# A minibinder against an Alteromonadaceae short chain dehydrogenase

The target was a short chain dehydrogenase from Alteromonadaceae.

Target sequence: MMPEKRLEDLHTRQLQRYFAVNSIIPALWLKHLVSLFEPGQDARLMFLSARVGSIEDNRLGGWYGYRASKAALNMLVKTAQVEYARRVPGVKLMCYHPGTVDTELSRPFSGGMPRNRRFSTEQAAQYLLSELQKPRAENQAVFVDWRGDKVCW

Starting binder sequence: QPVIIASDEDSKSPLARAQRRLARELGLDHNFLIIYGEELARRLPRADEVVERLVEELRRRIEEARRARQ

The two are predicted to dock like this:
């Protein structure tokens, strides 16, 4: 998927694919996973999001499909945590910005990024697992990055 | 406790393999799942049924692992 730089780059099929991958599929998992857990069971559900999906933090523009589909993911996760908190309160949901990882999926979006912000896959996995293991007491979804810093929604 | 990660990565990607290896080292291997959005998006019309079946398979794996530890 190629990032849109301007409005003329918006195309139906590419937009549909962004939302399918980043929003619709995660929503179907949220729907089906809720019945997996018993009340009182502890679990972590992490959804790989992106800082560029933050509505509050969007000053640069561009990347229409990617930004919008990650914002939709964030809304779905935040909304689902409200229902999960009633049905399966031990299950904590989160959106996670992994930084810039050197993978095929991230390379179209990494242009202009300083090299010291690109992580190996091993480093990215270590950061991700560290954030998963942090204690969670609140029944509200969180949006955090690899450093453990909150990202505004 | 179950740990589930929803990723837009391919299941065969180097990142997915690194994540699974590290989860095993941390003792999460039986309750650790990575969900791969790219593979399911290619089959979107049937994705609801496919996800349902995958969740049932995950339930069986978790139950099997729990019994094996008793």
């Amino acid at each position: 998927m190629m990032p849109e730089k301007r409005l003329e780059d918006l195309h139906t099929r590419q937009l549909q694919r962004y939302f399918a991958v980043n929003s619709i599929i995660p929503a179907l998992w949220l729907k089906h996973l809720v019945s997996l857990f018993e009340p009182g069971q502890d679990a972590r559900l992490m959804f790989l999001s992106a800082r560029v999906g933050s509505i509050e933090d969007n000053r640069l523009g561009g990347w229409y499909g990617y930004r919008a589909s990650k914002a939709a993911l964030n809304m779905l996760v935040k909304t689902a945590q409200v229902e999960y908190a009633r049905r399966v309160p031990g299950v904590k949901l989160m959106c996670y910005h992994p930084g810039t990882v050197d993978t095929e999926l991230s390379r179209p979006f990494s242009g202009g990024m300083p090299r010291n912000r690109r992580f190996s896959t091993e480093q990215a996995a270590q950061y991700l697992l560290s954030e998963l293991q942090k204690p969670r007491a609140e029944n509200q979804a969180v949006f955090v990055d690899w450093r453990g810093d909150k990202v505004c929604w | 406790q179950p740990v589930i990660i929803a990723s837009d990565e391919d299941s065969k990607s180097p990142l997915a393999r690194a994540q699974r290896r590290l989860a095993r080292e941390l003792g999460l291997d039986h309750n650790f799942l990575i969900i791969y959005g790219e593979e399911l998006a290619r089959r979107l019309p049937r994705a609801d049924e496919v996800v349902e079946r995958l969740v049932e398979e995950l339930r069986r794996r978790i139950e099997e692992a729990r019994r094996a530890r008793q």

Every structure and binding outcome described here was predicted by computation, and none was measured.

## The helical contacts

The first candidate was Leu22Phe/Arg59Ala. The binder's Leu22 lay against target Ala125, Gln126 and Leu129, while its Arg59 touched Leu36 and hydrogen-bonded to the Ser35 backbone. With both mutations, predicted binding fell far below that of the starting design. No reliable pose emerged, and either change could have been responsible.

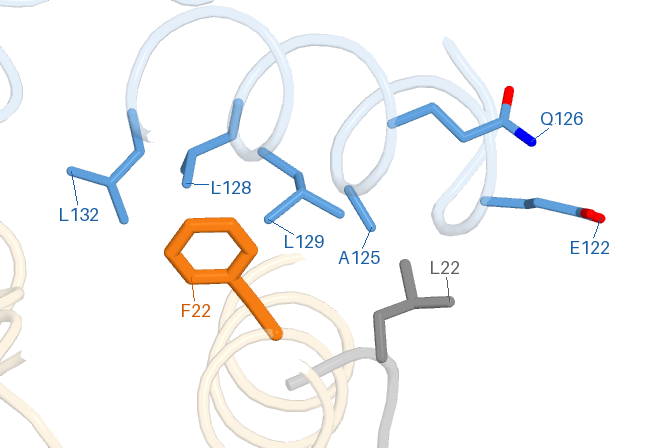
Leu22Phe near target Ala125, Gln126 and Leu129, with the old side chain gray, the new one orange and target residues blue. Dashes in these pictures mark polar contacts in a single prediction; the description keeps to bonds found in a majority of the models.

Leu22Tyr changed the same leucine alone and was expected to leave the complex about as stable as before. Tyrosine kept the leucine's contacts, reached target Glu122 and hydrogen-bonded to Gln126. An aromatic ring apparently fitted here, which cast some suspicion on Arg59Ala.

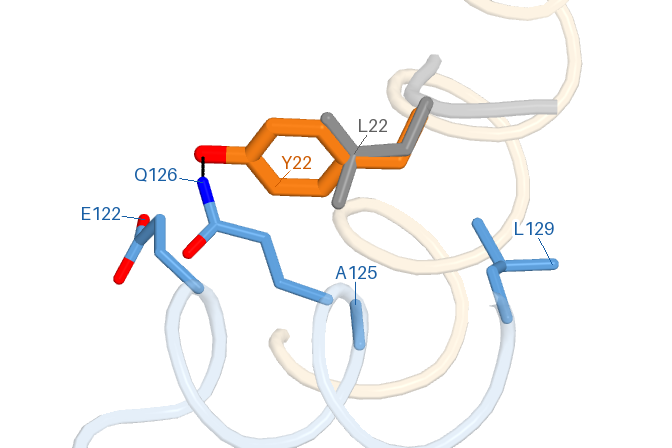
Leu22Tyr beside target Glu122, Ala125, Gln126 and Leu129.

Leu44Ala/Leu54Gly replaced two binder leucines, the first touching target Ala20, Ile24 and Ile25, the second Trp29. This candidate performed far worse in prediction and could not be placed with confidence. Lost hydrophobic surface was a plausible cause, as was a helix loosened by glycine.

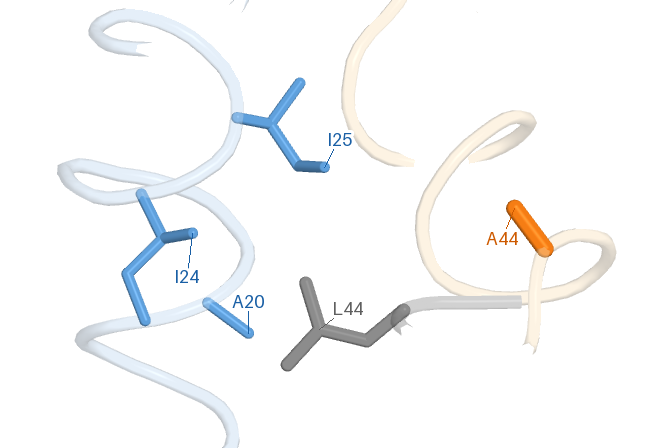
Leu44Ala laid onto the earlier pose, near target Ala20, Ile24 and Ile25.

In Ala41Gly/Ala47Gly, the first alanine had rested on target Ala20 and Val21, and the second had grazed Ile25 and Leu28. In silico, the pair looked like a downgrade. Both glycines made only glancing contacts, and they probably also made their helices more flexible.

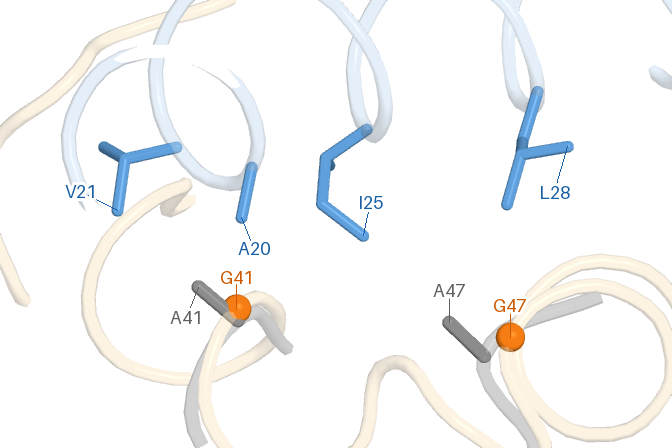
Ala41Gly/Ala47Gly with target Ala20, Val21, Ile25 and Leu28.

## The strands and their neighbors

Ile4Asp altered the binder's first strand, where Ile4 touched target Leu33 and Leu45 and paired through its backbone with Arg44 and Met46. The predicted effect was a large reduction in binding. No credible pose remained, probably because burying a carboxylate among leucines is costly.

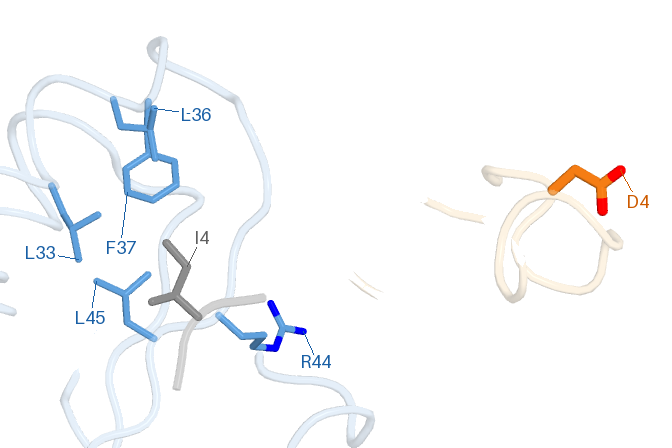
Ile4Asp laid onto the earlier pose, among target Leu33, Phe37 and Leu45.

Ser7Asn/Leu28Ala changed a binder serine lying on target Leu48 and a loop leucine that brushed Gln133. This candidate was expected to bind about as avidly as the starting design. Asn7 still met Leu48 and Ala28 made no lasting contact, suggesting that the loop leucine had contributed little.

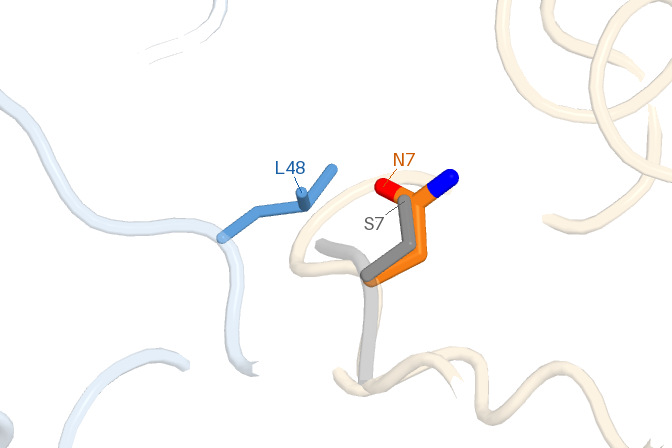
Ser7Asn beside target Leu48.

Ile35Leu/Arg59Leu combined a change in the second strand, where Ile35 touched target Trp29, with another replacement of the arginine near Ser35 and Leu36. Binding was expected to decrease sharply, and the pose became uncertain. Both candidates lacking Arg59 had now fared badly, but neither isolated it, and leucine might also have suited the strand less than β-branched isoleucine.

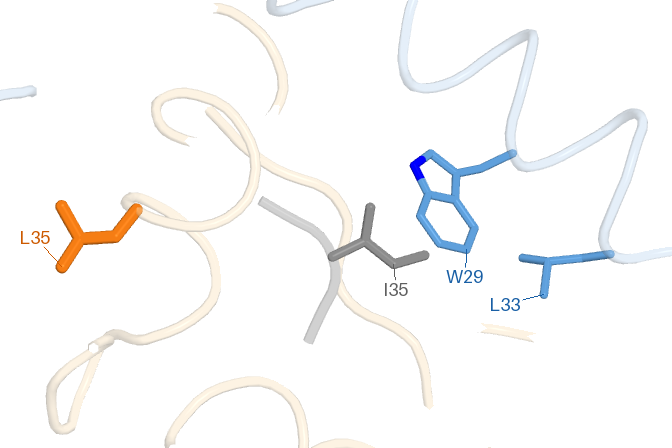
Ile35Leu laid onto the earlier pose, near target Trp29 and Leu33.

Ala6Val concerned a binder residue that touched target Phe47 and made backbone hydrogen bonds with Met46 and Leu48. It was predicted to strengthen the complex, and the candidate became the best design so far. Valine kept those interactions and reached Pro26. It probably filled spare hydrophobic space while favoring the extended backbone needed for strand pairing.

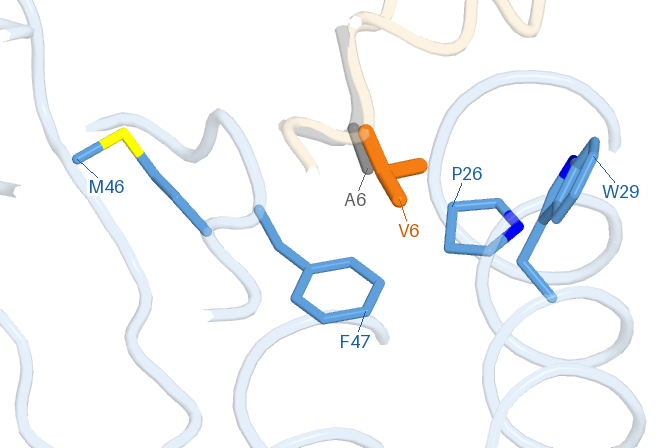
Ala6Val among target Pro26, Trp29, Met46 and Phe47.

## Along the target's Ile25 helix and strand edge

Val51Ile, made with Val6 in place, enlarged a binder side chain seated among target Leu28, Trp29 and His32. In prediction it performed on par with the best design so far. Isoleucine had the same partners, and the binder's Val55 lost touch with Leu33, so the added carbon seemed to gain nothing overall.

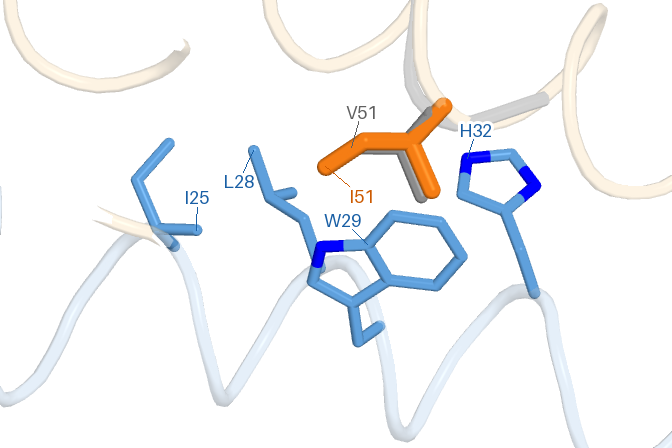
Val51Ile against target Leu28, Trp29 and His32.

Ala41Val/Ala47Tyr enlarged the binder alanines near target Ala20 and Val21 and near Ile25 and Leu28. Computationally, this was a severe downgrade. Both new side chains pressed on Ile25, but the binder's Leu44 lost Ala20 and Ile24, and its Asp48 lost Leu28. The added bulk may have pushed its neighbors off the target.

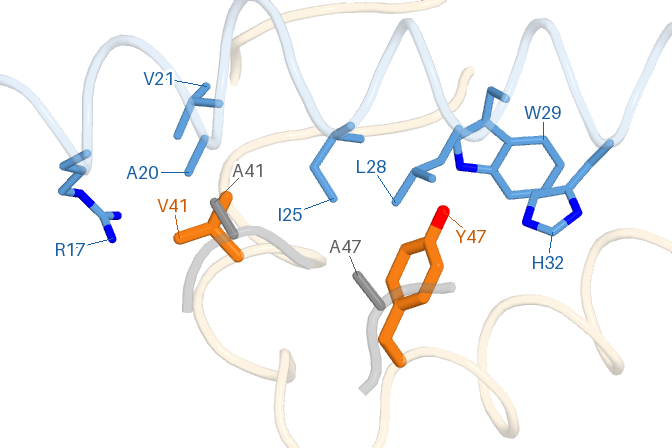
Ala41Val/Ala47Tyr along target Ala20, Val21, Ile25 and Leu28.

Ile4Tyr/Ser7Ile returned to the first strand, replacing the isoleucine on target Leu33 and Leu45 and the serine on Leu48. Together they improved predicted binding, and both were carried forward. Tyr4 lay against Arg44, Leu132 and Gln133, while Ile7 took up Val6's former role, touching Pro26 and Phe47 and pairing with Met46 and Leu48. The strand had apparently slipped by one residue, turning its side chains toward different partners, so neither mutation could be credited alone.

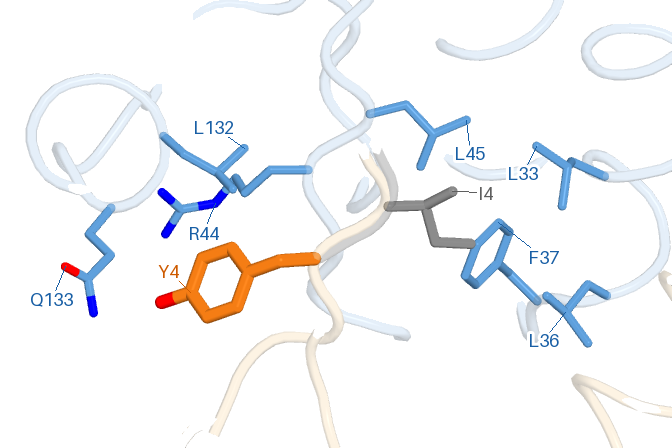
Ile4Tyr with target Leu33, Arg44, Leu45, Leu132 and Gln133.

Ala41Glu put a charge where the binder's alanine met target Ala20 and Val21. The candidate was expected to bind as avidly as the best design so far. Glutamate touched Val21 but not Ala20, suggesting a site open enough for a flexible, charged side chain.

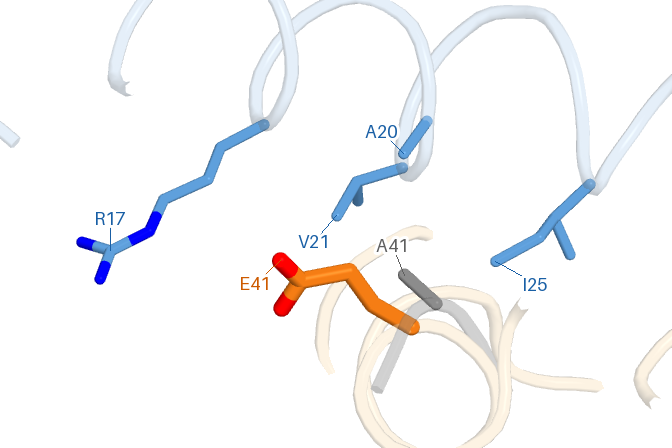
Ala41Glu near target Arg17, Ala20, Val21 and Ile25.

Val51Gln placed an amide in the site formed by target Leu28, Trp29 and His32. Computed binding decreased. Glutamine kept those contacts and even hydrogen-bonded to the Ile25 backbone, but that probably did not repay the cost of stripping water from a polar group.

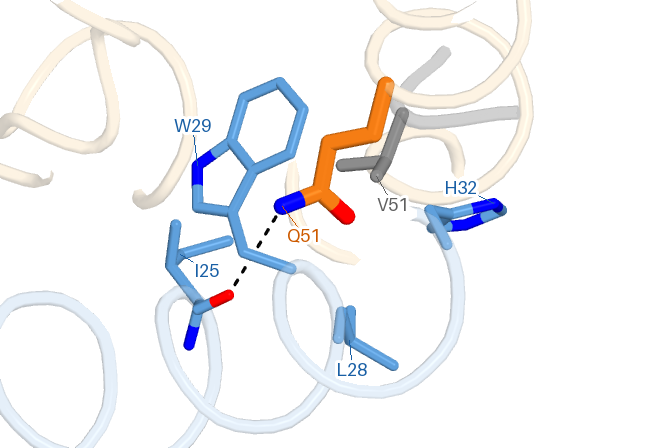
Val51Gln among target Ile25, Leu28, Trp29 and His32.

Glu9Ser shortened a binder loop residue that by now touched target Val21 and formed a salt bridge with Lys70. It was predicted to leave the complex essentially unchanged. Serine only skimmed Val21 and Asn22, so the salt bridge was apparently worth little, as is common near solvent.

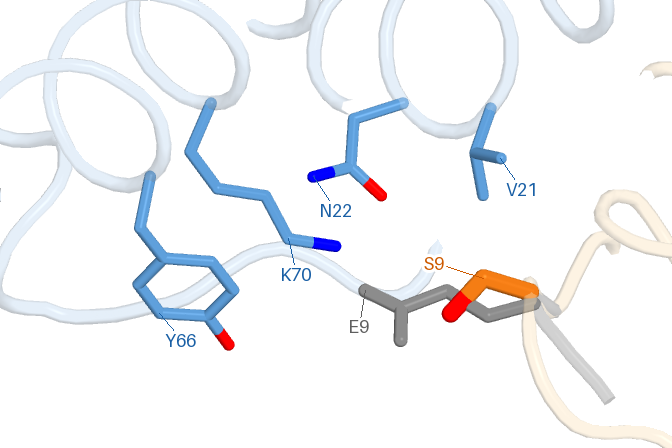
Glu9Ser near target Val21, Asn22 and Lys70.

## The binder's N-terminal segment and flanking helices

Pro2Arg/Gln19Ala replaced a binder proline beside target Asp42 and a glutamine lying on Ala125 and Leu128. The pair performed better in prediction and became the best design so far. Arg2 formed a salt bridge with Asp42 and touched Ala43 and Arg44, despite the latter's like charge. Ala19 made only light contact, while the binder's Leu15 gained packing against Leu128. The new charge pair, a closer fit of the first helix, or both could have helped.

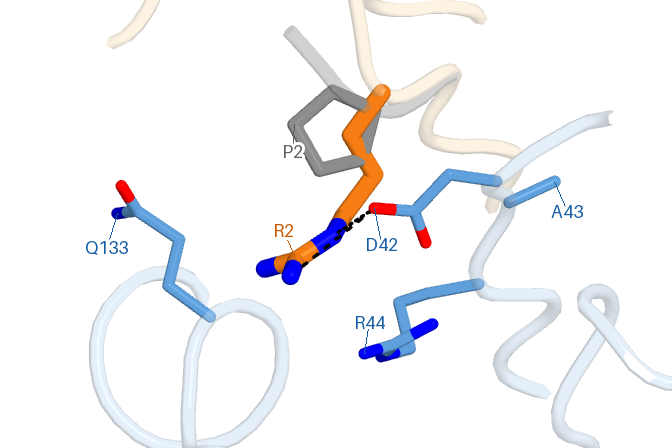
Pro2Arg beside target Asp42, Ala43 and Arg44.

Val6Met/Val51Phe enlarged two binder valines, one now on target Leu48, the other on Leu28, Trp29 and His32. In silico, it looked like a wash. Met6 reached Leu128 and Phe51 reached Ile25, but the binder's Val55 lost Trp29 and its Asp48 lost a hydrogen bond to His32. Gains and losses may have canceled.

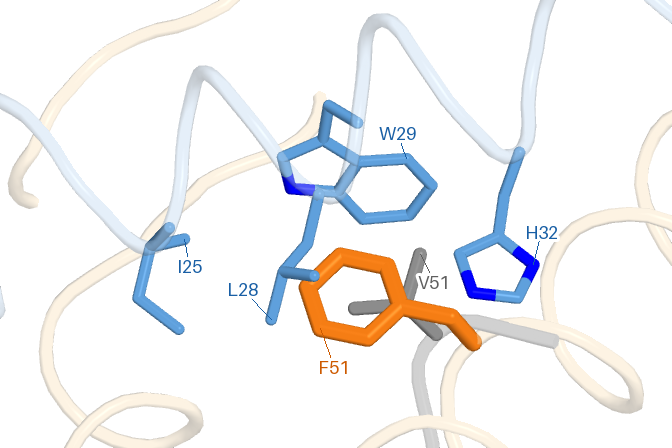
Val51Phe against target Ile25, Leu28, Trp29 and His32.

Leu15Tyr/Ala41Gly changed a binder leucine nestled among target Pro98, Ala124, Ala125 and Leu128, along with the alanine on Ala20 and Val21. The modelled effect was to reduce binding. Tyr15 exchanged Ala125 for Val101, and Gly41 kept only faint contacts. Glycine at 41 had now featured in two weaker candidates, perhaps by unsettling its helix, though it was never tested alone.

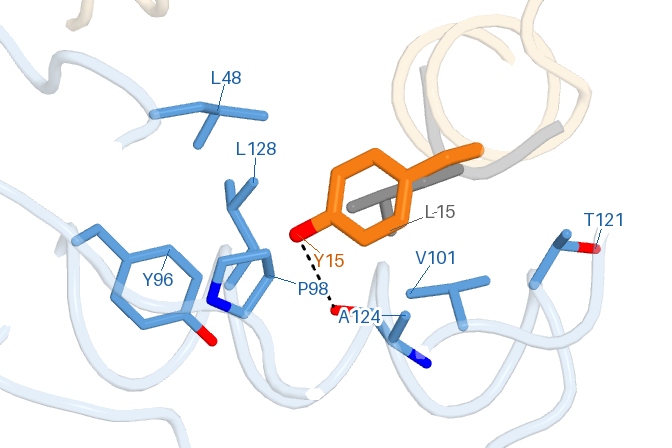
Leu15Tyr among target Pro98, Val101, Ala124 and Leu128.

Val3Ile/Leu40Ala altered a binder valine that paired with the backbone of target Asp42 and Arg44, and a leucine covering Ile25 and Trp29. This candidate was expected to bind more avidly than the best design so far, and replaced it. Ile3 kept the pairing and added Gln41. Ala40 retained only Ile25, but the binder's Ile7 gained Trp29 and Leu45, and its Ile35 gained Leu33. The smaller residue may have let the strands settle closer, although the two mutations were not separated.

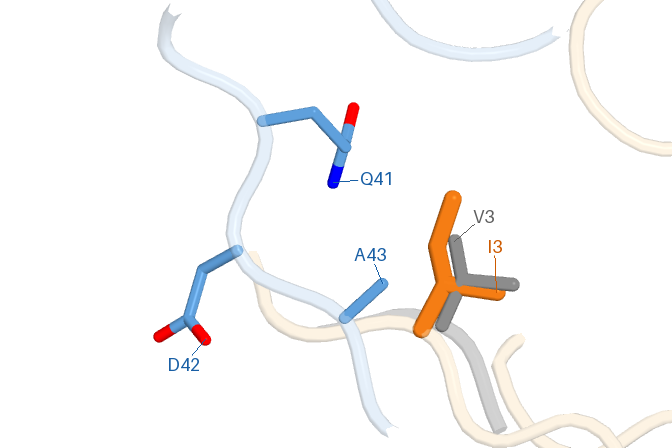
Val3Ile beside target Gln41, Asp42 and Ala43.

Ala41Glu was tried on this new background, where the alanine's backbone hydrogen-bonded to target Arg17. Predicted binding stayed level, and the mutation was not kept. Glutamate formed a salt bridge with Arg17 and touched Val21, but the charge pair, probably exposed to water, brought no evident benefit.

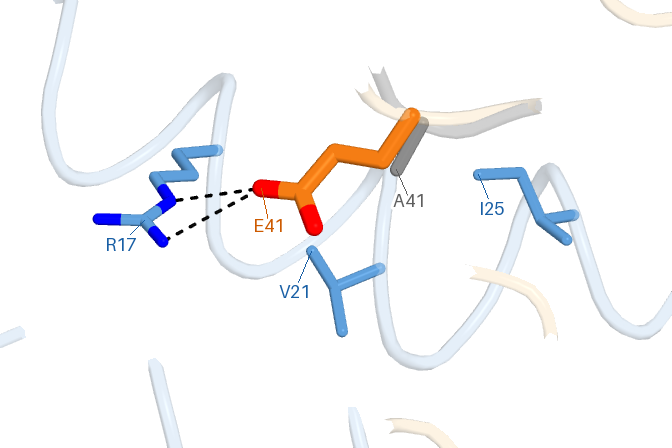
Ala41Glu with target Arg17, Val21 and Ile25.

## What the target wants from a binder

The best design overall carried Pro2Arg/Val3Ile/Ile4Tyr/Ala6Val/Ser7Ile/Gln19Ala/Leu40Ala. It was predicted to bind far better than the starting design, with a confidently modelled interface.

Final binder sequence: QRIYIVIDEDSKSPLARAARRLARELGLDHNFLIIYGEEAARRLPRADEVVERLVEELRRRIEEARRARQ

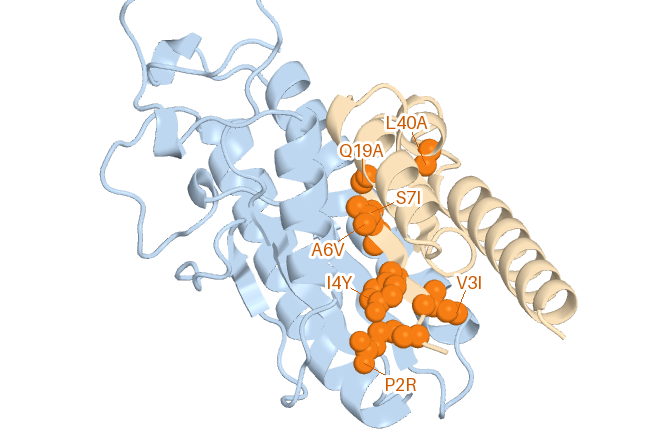
The final complex, with the target pale blue, the binder pale orange and side chains that differ from the start as orange spheres.

The predictions favored a binder strand paired with the target's edge from Asp42 to Leu48, built from hydrophobic, mostly β-branched residues. Ile3, Ile5 and Ile7 supplied the backbone pairing, with Ile5 and Ile7 also facing the patch formed by target Trp29, Phe37, Leu45 and Phe47. On the other face, Tyr4 met Leu132 and Val6 met Leu48, while Arg2 complemented Asp42.

Around that strand, the models favored nonpolar cover for the target's helices. Binder Leu15 and Leu22 lay along the stretch from Ala124 to Leu129, and Ile35, Val51, Leu54 and Val55 surrounded Trp29. Position 51 accepted larger hydrophobic residues without gain, and alanine served well at 19, 40, 41 and 47. Leu44 and Arg59 looked prudent to keep, though the evidence came only from paired mutations.

The predictions argued against aspartate in the hydrophobic strand, glutamine at 51, glycine in the contacting helices, and enlarging 41 and 47 together. Peripheral salt bridges to target Arg17 or Lys70 made little computed difference.